# Side-chain swaps in a minibinder against a RES domain protein

The binder covers a patch of a RES domain-containing protein where an exposed beta-strand edge runs beside helices, with hydrophobic side chains lying among acidic ones. It is a 65-residue minibinder that meets this surface with its own strands.

Target sequence: MFLYRIVKKKFATNVEQVFDGEGARRYGGRWNSAGNRCVYLATSESLAILEVLVHLNDTELLNDYDLYRIDIDETSIIELDQSYLPDDWQEDPAPSSTALIGDEWLESEMSLCLKIPSTIVPREFNCLLNLQHAAFNLEELEVVKLAFNPDHRLSR

Starting binder sequence: MARLIRFRNLGSRRIYFFLVNYRPRGARRRVRRNVEFETSSDSEDEVDAFAAALEAYAESLEEDQ

The predicted pose of the binder on its target:
Amino acid sequence: MFLYRIVKKKFATNVEQVFDGEGARRYGGRWNSAGNRCVYLATSESLAILEVLVHLNDTELLNDYDLYRIDIDETSIIELDQSYLPDDWQEDPAPSSTALIGDEWLESEMSLCLKIPSTIVPREFNCLLNLQHAAFNLEELEVVKLAFNPDHRLSR
Amino acid sequence: MARLIRFRNLGSRRIYFFLVNYRPRGARRRVRRNVEFETSSDSEDEVDAFAAALEAYAESLEEDQ
């Protein structure tokens, strides 16, 4: 299964930095508290673009970003059953309920990846990658940097 | 309060039930909070019964506080 990550060029000087989980550790996310290291990926390039666009500030452009693709075996991915989602999972700012699920999934090491719905496109999905999981090996991970020349009309 | 979450493996028939925010009394260490089993065409009722039992178990632990 192909998964996609768009990352600012200045934080992507090598593949190790693209997949170091520093952003999630430092700032947290909807599905992880600050202090917990993981990597967010989208299940499509278009979703990856949308996830960046909603957080761009007035001084940032898509041209400042690079696009990466990885291939993860589907047996290494578990999907959160949507009938078990917290009622507040889509709230802004992100609720503690979704962060608690992600934090405890990370601690459990029960799978390499967790597939969860996107609040940007709710019938589409993102994945978390657990860097502490025994199956994680960056040298064995097929990381491909894709050509990324976004249409200038997509940003600001 | 503990929350029951169900996960499905994308590449197999495995299902996982996981208790989020589960803190057994007196325990600070990591405890097993998940159960894994494979599904078959006849397993859906067993999965639902097991989920109900886990939720009841989690609720009983909360009441003992």

All structures and binding effects here are computed with a model rather than measured. Each variant is made from the parent sequence, meaning the best design so far, and replaces it only if predicted to bind better.

## 1. Asn21Ala

Asn21, on the binder's second strand, rests against target Leu100 and hydrogen-bonds through its backbone to target Glu104. Swapping it for alanine is predicted to boost binding, and this variant becomes the parent sequence.

Ala21 has no lasting contact, but the binder shifts: its Arg13 gains a salt bridge to target Glu79, and its Phe17 reaches target Ile78 and Met110. The benefit may come from this repositioning.

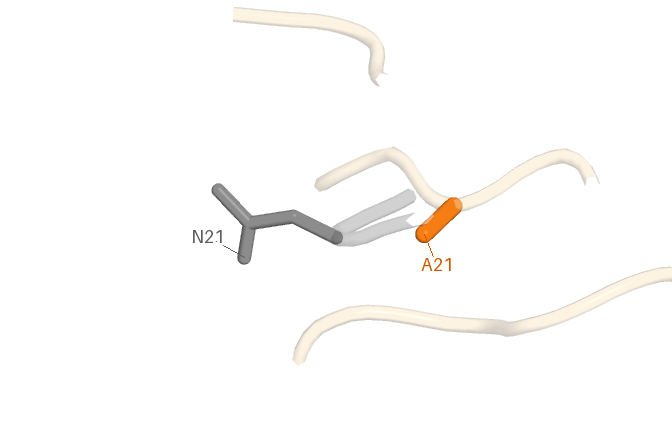
Asn21Ala, with the old side chain gray and the new one orange; target residues, blue in other close-ups, are too distant to appear. Dashes in these pictures mark polar contacts in a single prediction; some don't hold up in repeat predictions, and the text doesn't count them.

## 2. Arg32Leu

Arg32, on the binder's third strand, forms a salt bridge with target Glu104. With leucine there, predicted binding is weaker.

The binder docks differently, with Leu32 against target Ile78, Trp105, Met110 and Leu114 and its backbone paired with target Glu79 and Asp81. Trading a charge for a hydrophobic group may encourage a competing arrangement in this background.

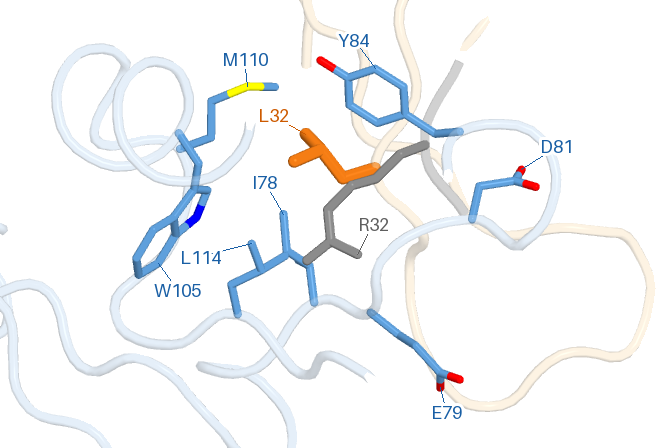
Arg32Leu with target Ile78, Glu79, Asp81, Trp105, Met110 and Leu114.

## 3. Leu10Ile and Arg13Gly

In a binder loop, Leu10 touches target Glu74 and Ile77, while Arg13 pairs with target Glu79. The double swap is predicted to diminish binding.

Ile10 keeps the leucine's contacts and adds target Met1, but Gly13 loses the salt bridge, and binder Phe17 leaves the target as the pose shifts. The missing charge or a floppier loop could be responsible.

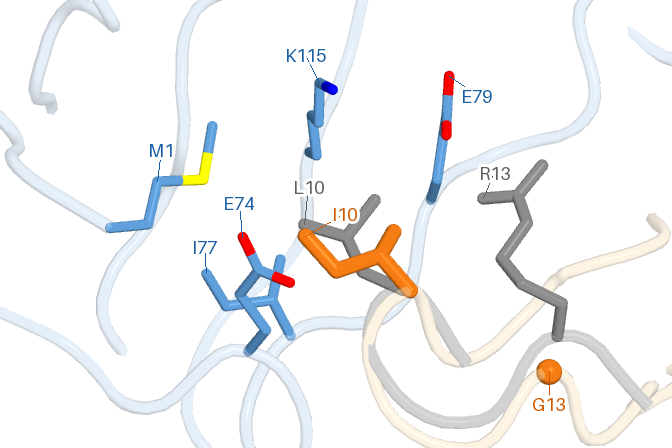
Leu10Ile and Arg13Gly with target Met1, Glu74, Ile77, Glu79 and Lys115.

## 4. Ala51Arg

Ala51, in the binder's helix, only grazes target Tyr84. Arginine here is predicted to destabilize the complex severely.

No reliable bound structure emerges. A long, charged side chain may not fit where a methyl group sits.

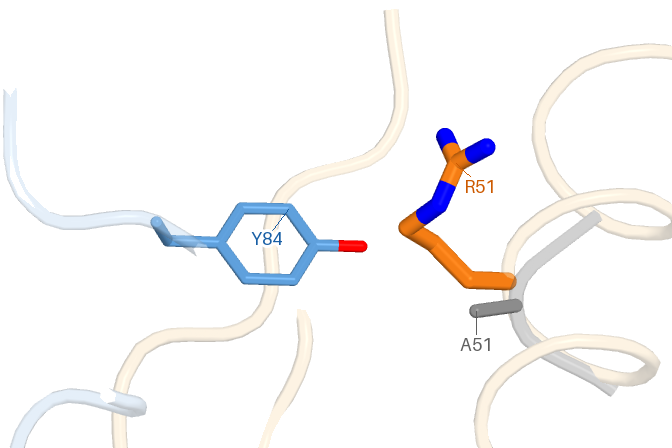
Ala51Arg overlaid on the parent's pose beside target Tyr84.

## 5. Arg6Ile and Arg30His

Arg6, on the binder's first strand, lies against target Tyr84 and holds target Asp81 by both a backbone hydrogen bond and a salt bridge. Binder Arg30, in a loop, has no regular partner. Predicted affinity falls when both are swapped.

Ile6 retains the backbone bond and packing, and His30 stays free of the target. Losing the salt bridge at position 6 is a plausible cause, although binder Arg8 now pairs with Asp81 and contacts from binder Arg13 and Phe17 also disappear.

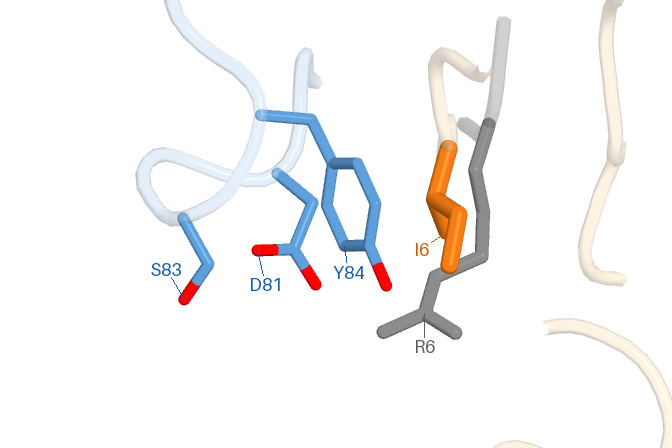
Arg6Ile with target Asp81, Ser83 and Tyr84.

## 6. Arg6Lys and Tyr16Arg

Lysine replaces binder Arg6, the partner of target Asp81 and Tyr84, while arginine replaces second-strand Tyr16, which has no persistent contact. The pair is strongly disfavored by the calculation.

The binder cannot be placed with confidence. Keeping a positive charge at position 6 is evidently not enough here, though either swap could be at fault.

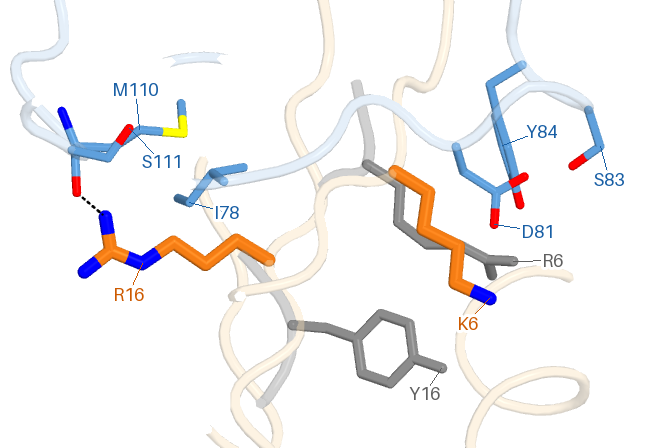
Arg6Lys and Tyr16Arg with target Ile78, Asp81, Tyr84 and Met110.

## 7. Arg3Phe and Asn9His

On the binder's first strand, Arg3 touches target Leu100 and forms a salt bridge with target Glu104, while Asn9 hydrogen-bonds to the backbone of target Thr75. Predicted binding is far weaker after these swaps.

The docking is too uncertain to reveal new contacts. Phenylalanine cannot replace the charge pairing with Glu104, which may account for part of the loss.

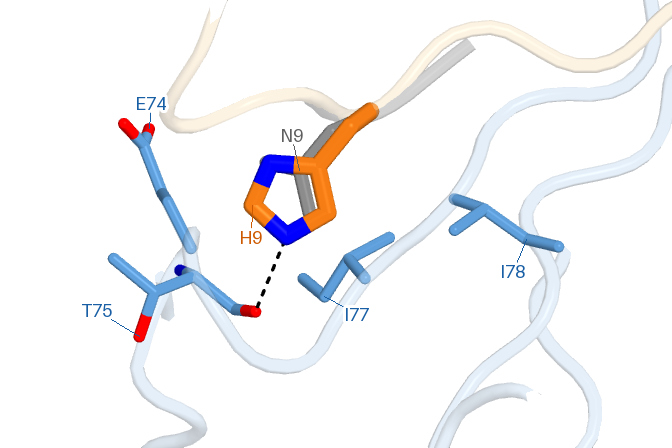
Asn9His with target Glu74, Thr75, Ile77 and Ile78.

## 8. Leu4Val and Arg6Tyr

Leu4 and Arg6, on the binder's first strand, both lean on target Tyr84, and Arg6 also pairs with target Asp81. This variant is predicted to diminish binding greatly.

Val4 trades its packing for a backbone hydrogen bond to Tyr84. Tyr6 keeps the backbone bond and packing but has no salt bridge, and binder Ile5 moves off target Ile101. Poorer charge pairing and hydrophobic contact may both contribute.

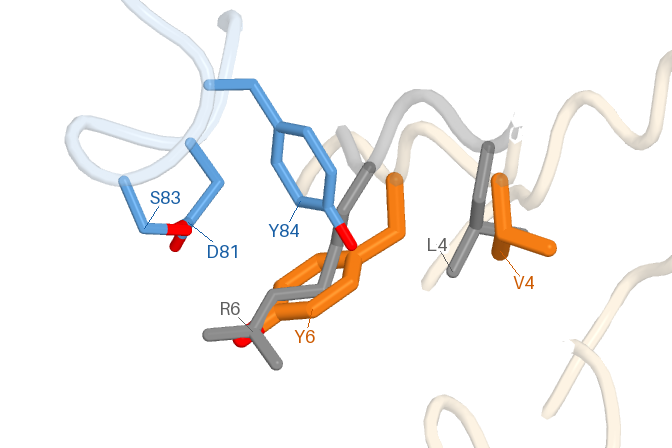
Arg6Tyr and Leu4Val with target Asp81, Ser83 and Tyr84.

## 9. Ile5Trp and Ser12Tyr

Binder Ile5, on the first strand, sits against target Ile101, and binder Ser12, in the loop, brushes target Thr75. With aromatic residues at both positions, predicted affinity falls sharply.

The model finds no convincing pose. Tryptophan may be too bulky for the space beside Ile101, but its effect cannot be separated from the tyrosine's.

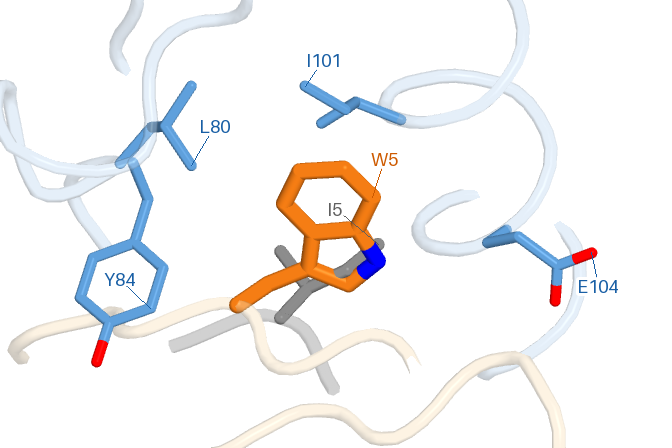
Ile5Trp with target Leu80, Tyr84, Ile101 and Glu104.

## 10. Asn9Ala and Phe17Leu

Binder Asn9 bonds to the backbone of target Thr75, and Phe17, on the binder's second strand, covers target Ile78 and Met110. Together the swaps are predicted to stabilize the complex, and both enter the parent sequence.

Ala9 only skims target Glu79, while Leu17 stays on Met110. Binder Arg6 gains a hydrogen bond to target Ser83, although binder Gly11 and Arg13 lose their earlier bonds. Smaller side chains may let the sheet settle more comfortably.

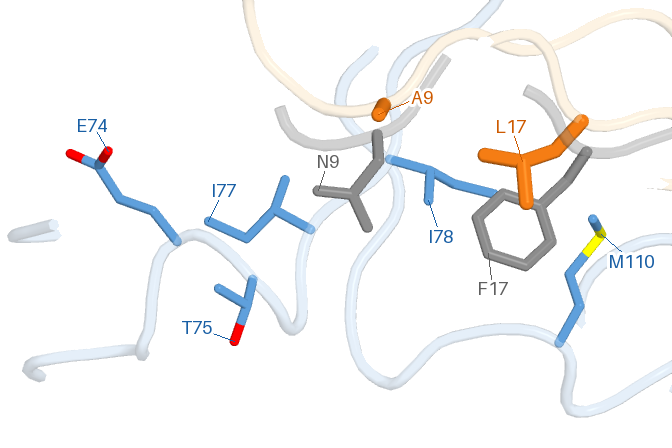
Asn9Ala and Phe17Leu with target Glu74, Thr75, Ile77, Ile78 and Met110.

## 11. Gly11Ala

Gly11, in the binder's loop, now makes a backbone hydrogen bond to target Glu79. Adding a methyl group is heavily disfavored by the calculation.

Ala11 touches target Glu74 and Thr75 instead, and the pose shifts, taking binder Arg3 off target Leu100 and Glu104. Glycine allows backbone angles that are costly for alanine, and this loop probably relies on that freedom.

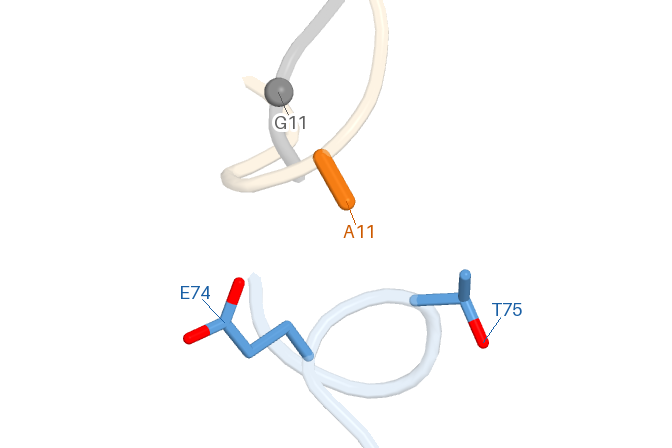
Gly11Ala with target Glu74 and Thr75.

## 12. Leu17Phe

Binder Leu17 contacts target Met110, and this swap restores the original phenylalanine while retaining Ala9. Predicted binding becomes much weaker.

No dependable pose remains. The reversal isolates position 17: alongside Ala9, leucine is clearly preferred, perhaps because it fits against Met110 more easily than a rigid ring.

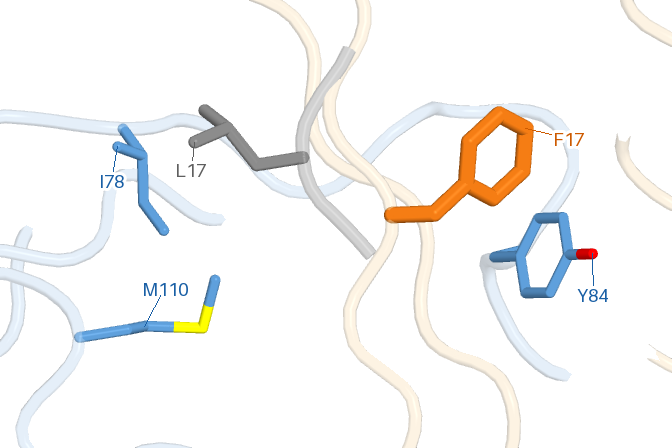
Leu17Phe overlaid on the parent's pose with target Ile78, Tyr84 and Met110.

## 13. Ala21Ser and Arg32Leu

Binder Ala21 hardly reaches target Glu104, while binder Arg32 forms a salt bridge with it and touches target Glu107. Predicted affinity rises with the two swaps, and both are carried forward.

Ser21 hydrogen-bonds to Glu104, and Leu32 lies along target Glu104, Glu107 and Ser108. Arg32Leu alone is disfavored in variant 2, so serine may compensate by giving Glu104 a new polar partner. Binder positions 9 and 17 have also changed since then, leaving the credit uncertain.

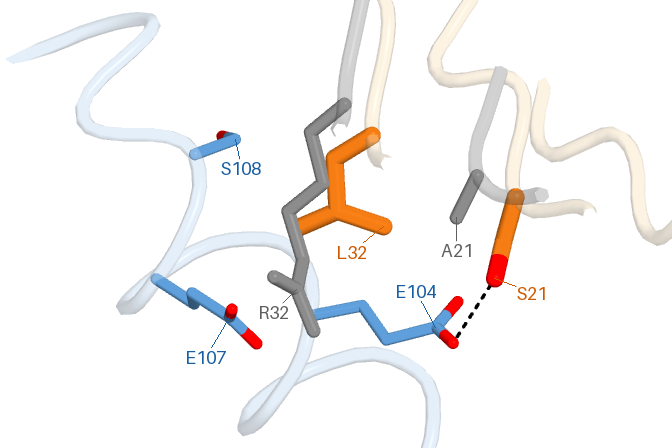
Arg32Leu and Ala21Ser with target Glu104, Glu107 and Ser108.

## 14. Arg6His and Gly11Leu

Binder Arg6 engages target Asp81, Ser83 and Tyr84, and binder Gly11 bonds to target Glu79. Replacing both is predicted to destabilize the complex greatly.

The bound arrangement is unresolved. Histidine is shorter than arginine and mostly neutral, while leucine may strain a loop that already tolerates alanine poorly.

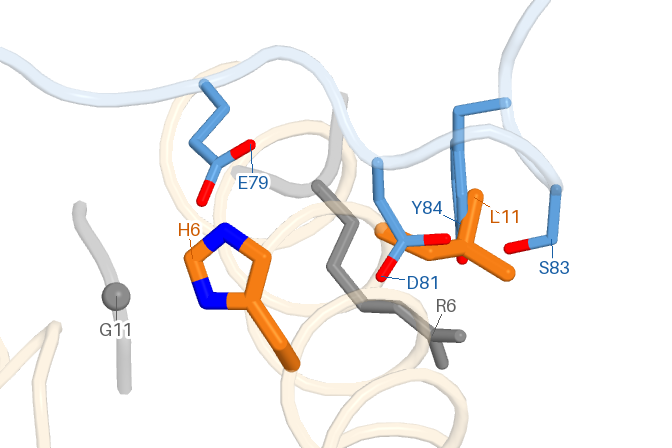
Arg6His and Gly11Leu overlaid on the parent's pose with target Glu79, Asp81, Ser83 and Tyr84.

## 15. Arg6His and Arg8Leu

On the binder's first strand, Arg6 and Arg8 pair backbone to backbone with target Asp81 and Glu79, respectively. The calculation strongly disfavors this double swap.

It yields no trustworthy structure. Removing two positive charges beside an acidic stretch of the target is a likely cost.

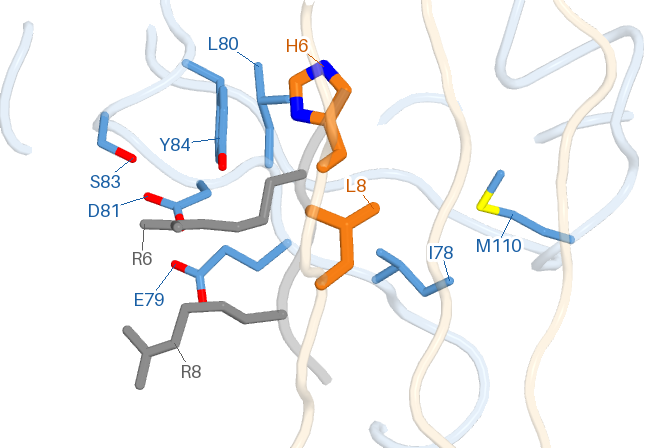
Arg6His and Arg8Leu with target Glu79, Leu80, Asp81, Ser83 and Tyr84.

## 16. Ala9Arg and Leu32Arg

Binder Ala9 makes only glancing contact with target Ile77 and Glu79, and binder Leu32 rests on target Glu104, Glu107 and Ser108. With arginine at both positions, predicted affinity falls steeply.

The binder's placement becomes uncertain. Earlier parent sequences accommodate Arg32, so crowding at position 9 is a reasonable suspect, though it is not tested alone.

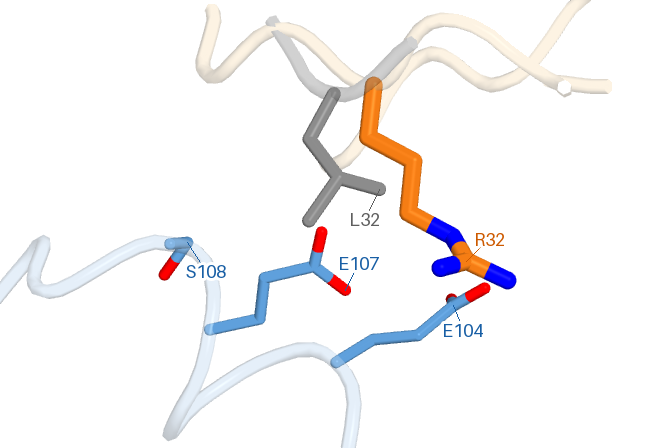
Leu32Arg overlaid on the parent's pose with target Glu104, Glu107 and Ser108.

## 17. Leu4Ile and Arg6Phe

Binder Leu4 and Arg6 share target Tyr84, with Arg6 also bonding to target Asp81 and Ser83. These swaps are predicted to diminish binding.

Ile4 loses steady contact. Phe6 preserves the backbone bond and Tyr84 packing, but neither the salt bridge nor the Ser83 bond. A ring appears to replace only the nonpolar part of arginine's role.

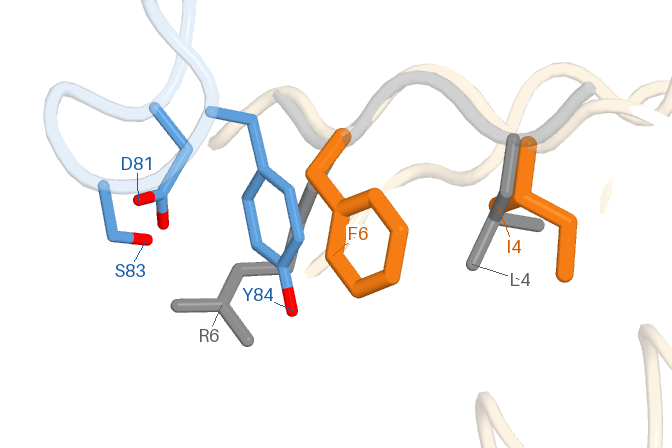
Arg6Phe and Leu4Ile with target Asp81, Ser83 and Tyr84.

## 18. Arg8Asn and Leu19Tyr

Binder Arg8 pairs with the backbone of target Glu79, and Leu19, on the binder's second strand, nestles among target Glu104, Ser108 and Met110. Predicted binding is far weaker for this variant.

No clear docking emerges. Tyrosine may overfill the leucine's site, and asparagine is generally a poorer strand former than arginine.

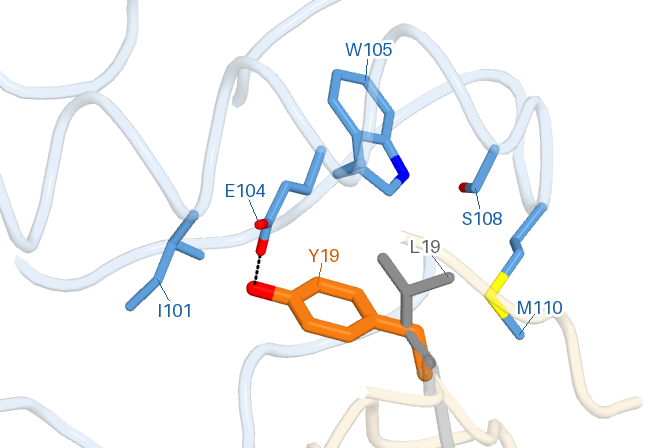
Leu19Tyr with target Ile101, Glu104, Trp105, Ser108 and Met110.

## 19. Ala9Arg and Ser21Lys

Binder Ala9 lightly touches target Ile77 and Glu79, while binder Ser21 hydrogen-bonds to target Glu104. Long, positive side chains at both positions are predicted to destabilize the complex severely.

There is no reliable pose to inspect. Variant 16 also contains Ala9Arg, which again suggests crowding, although losing the serine's hydrogen bond could matter too.

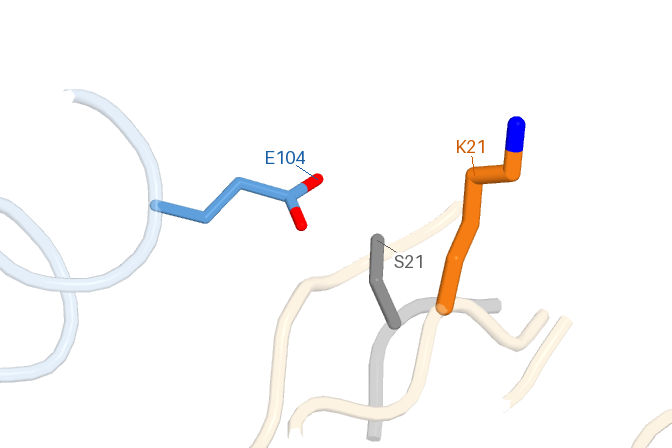
Ser21Lys overlaid on the parent's pose with target Glu104.

## What this target wants from a binder

The best design is variant 13, which differs from the start by Asn9Ala, Phe17Leu, Asn21Ser and Arg32Leu. Its predicted binding is far stronger than the starting design's, and its interface is modelled with confidence.

Final binder sequence: MARLIRFRALGSRRIYLFLVSYRPRGARRRVLRNVEFETSSDSEDEVDAFAAALEAYAESLEEDQ

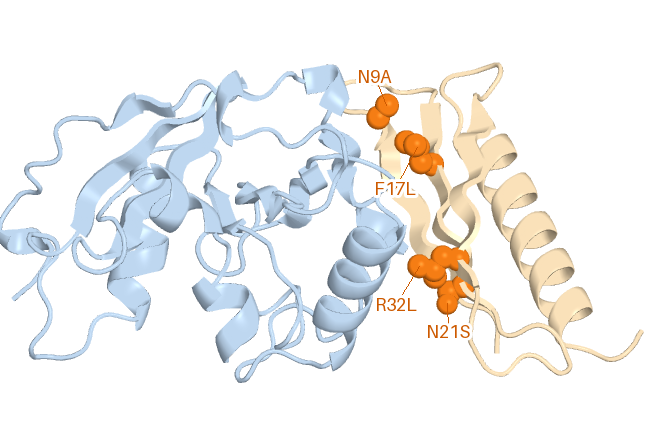
The final complex, with the target pale blue, the binder pale orange and side chains that differ from the start as orange spheres.

The predictions favor a binder that extends the target's sheet, with the backbones of Arg6, Arg8 and Leu10 bonded to target Asp81, Glu79 and Ile77. Binder Phe7, never varied, covers target Ile78, Leu80, Met110 and Leu114, while binder Leu4 and Ile5 meet target Tyr84 and Ile101. Arginine appears to suit position 6 by combining charge, hydrogen bonding and packing. Every variant replacing it is disfavored, though each also carries a second swap.

Across target Met110 and the adjoining helix, the predictions favor leucines at binder positions 17, 19 and 32, with binder Arg3 and Ser21 as polar partners for target Glu104. Leu32 is favored only in combination with other swaps. Around the binder's loop, the preferred design has a small residue at 9 and glycine at 11.

The clearest things to avoid, each from a single swap, are alanine at 11, arginine at 51, and phenylalanine at 17 alongside Ala9. Paired swaps also argue against large aromatics at 5 and 19, stripping arginines from the first strand, and adding one at 9 simply because the target surface is acidic.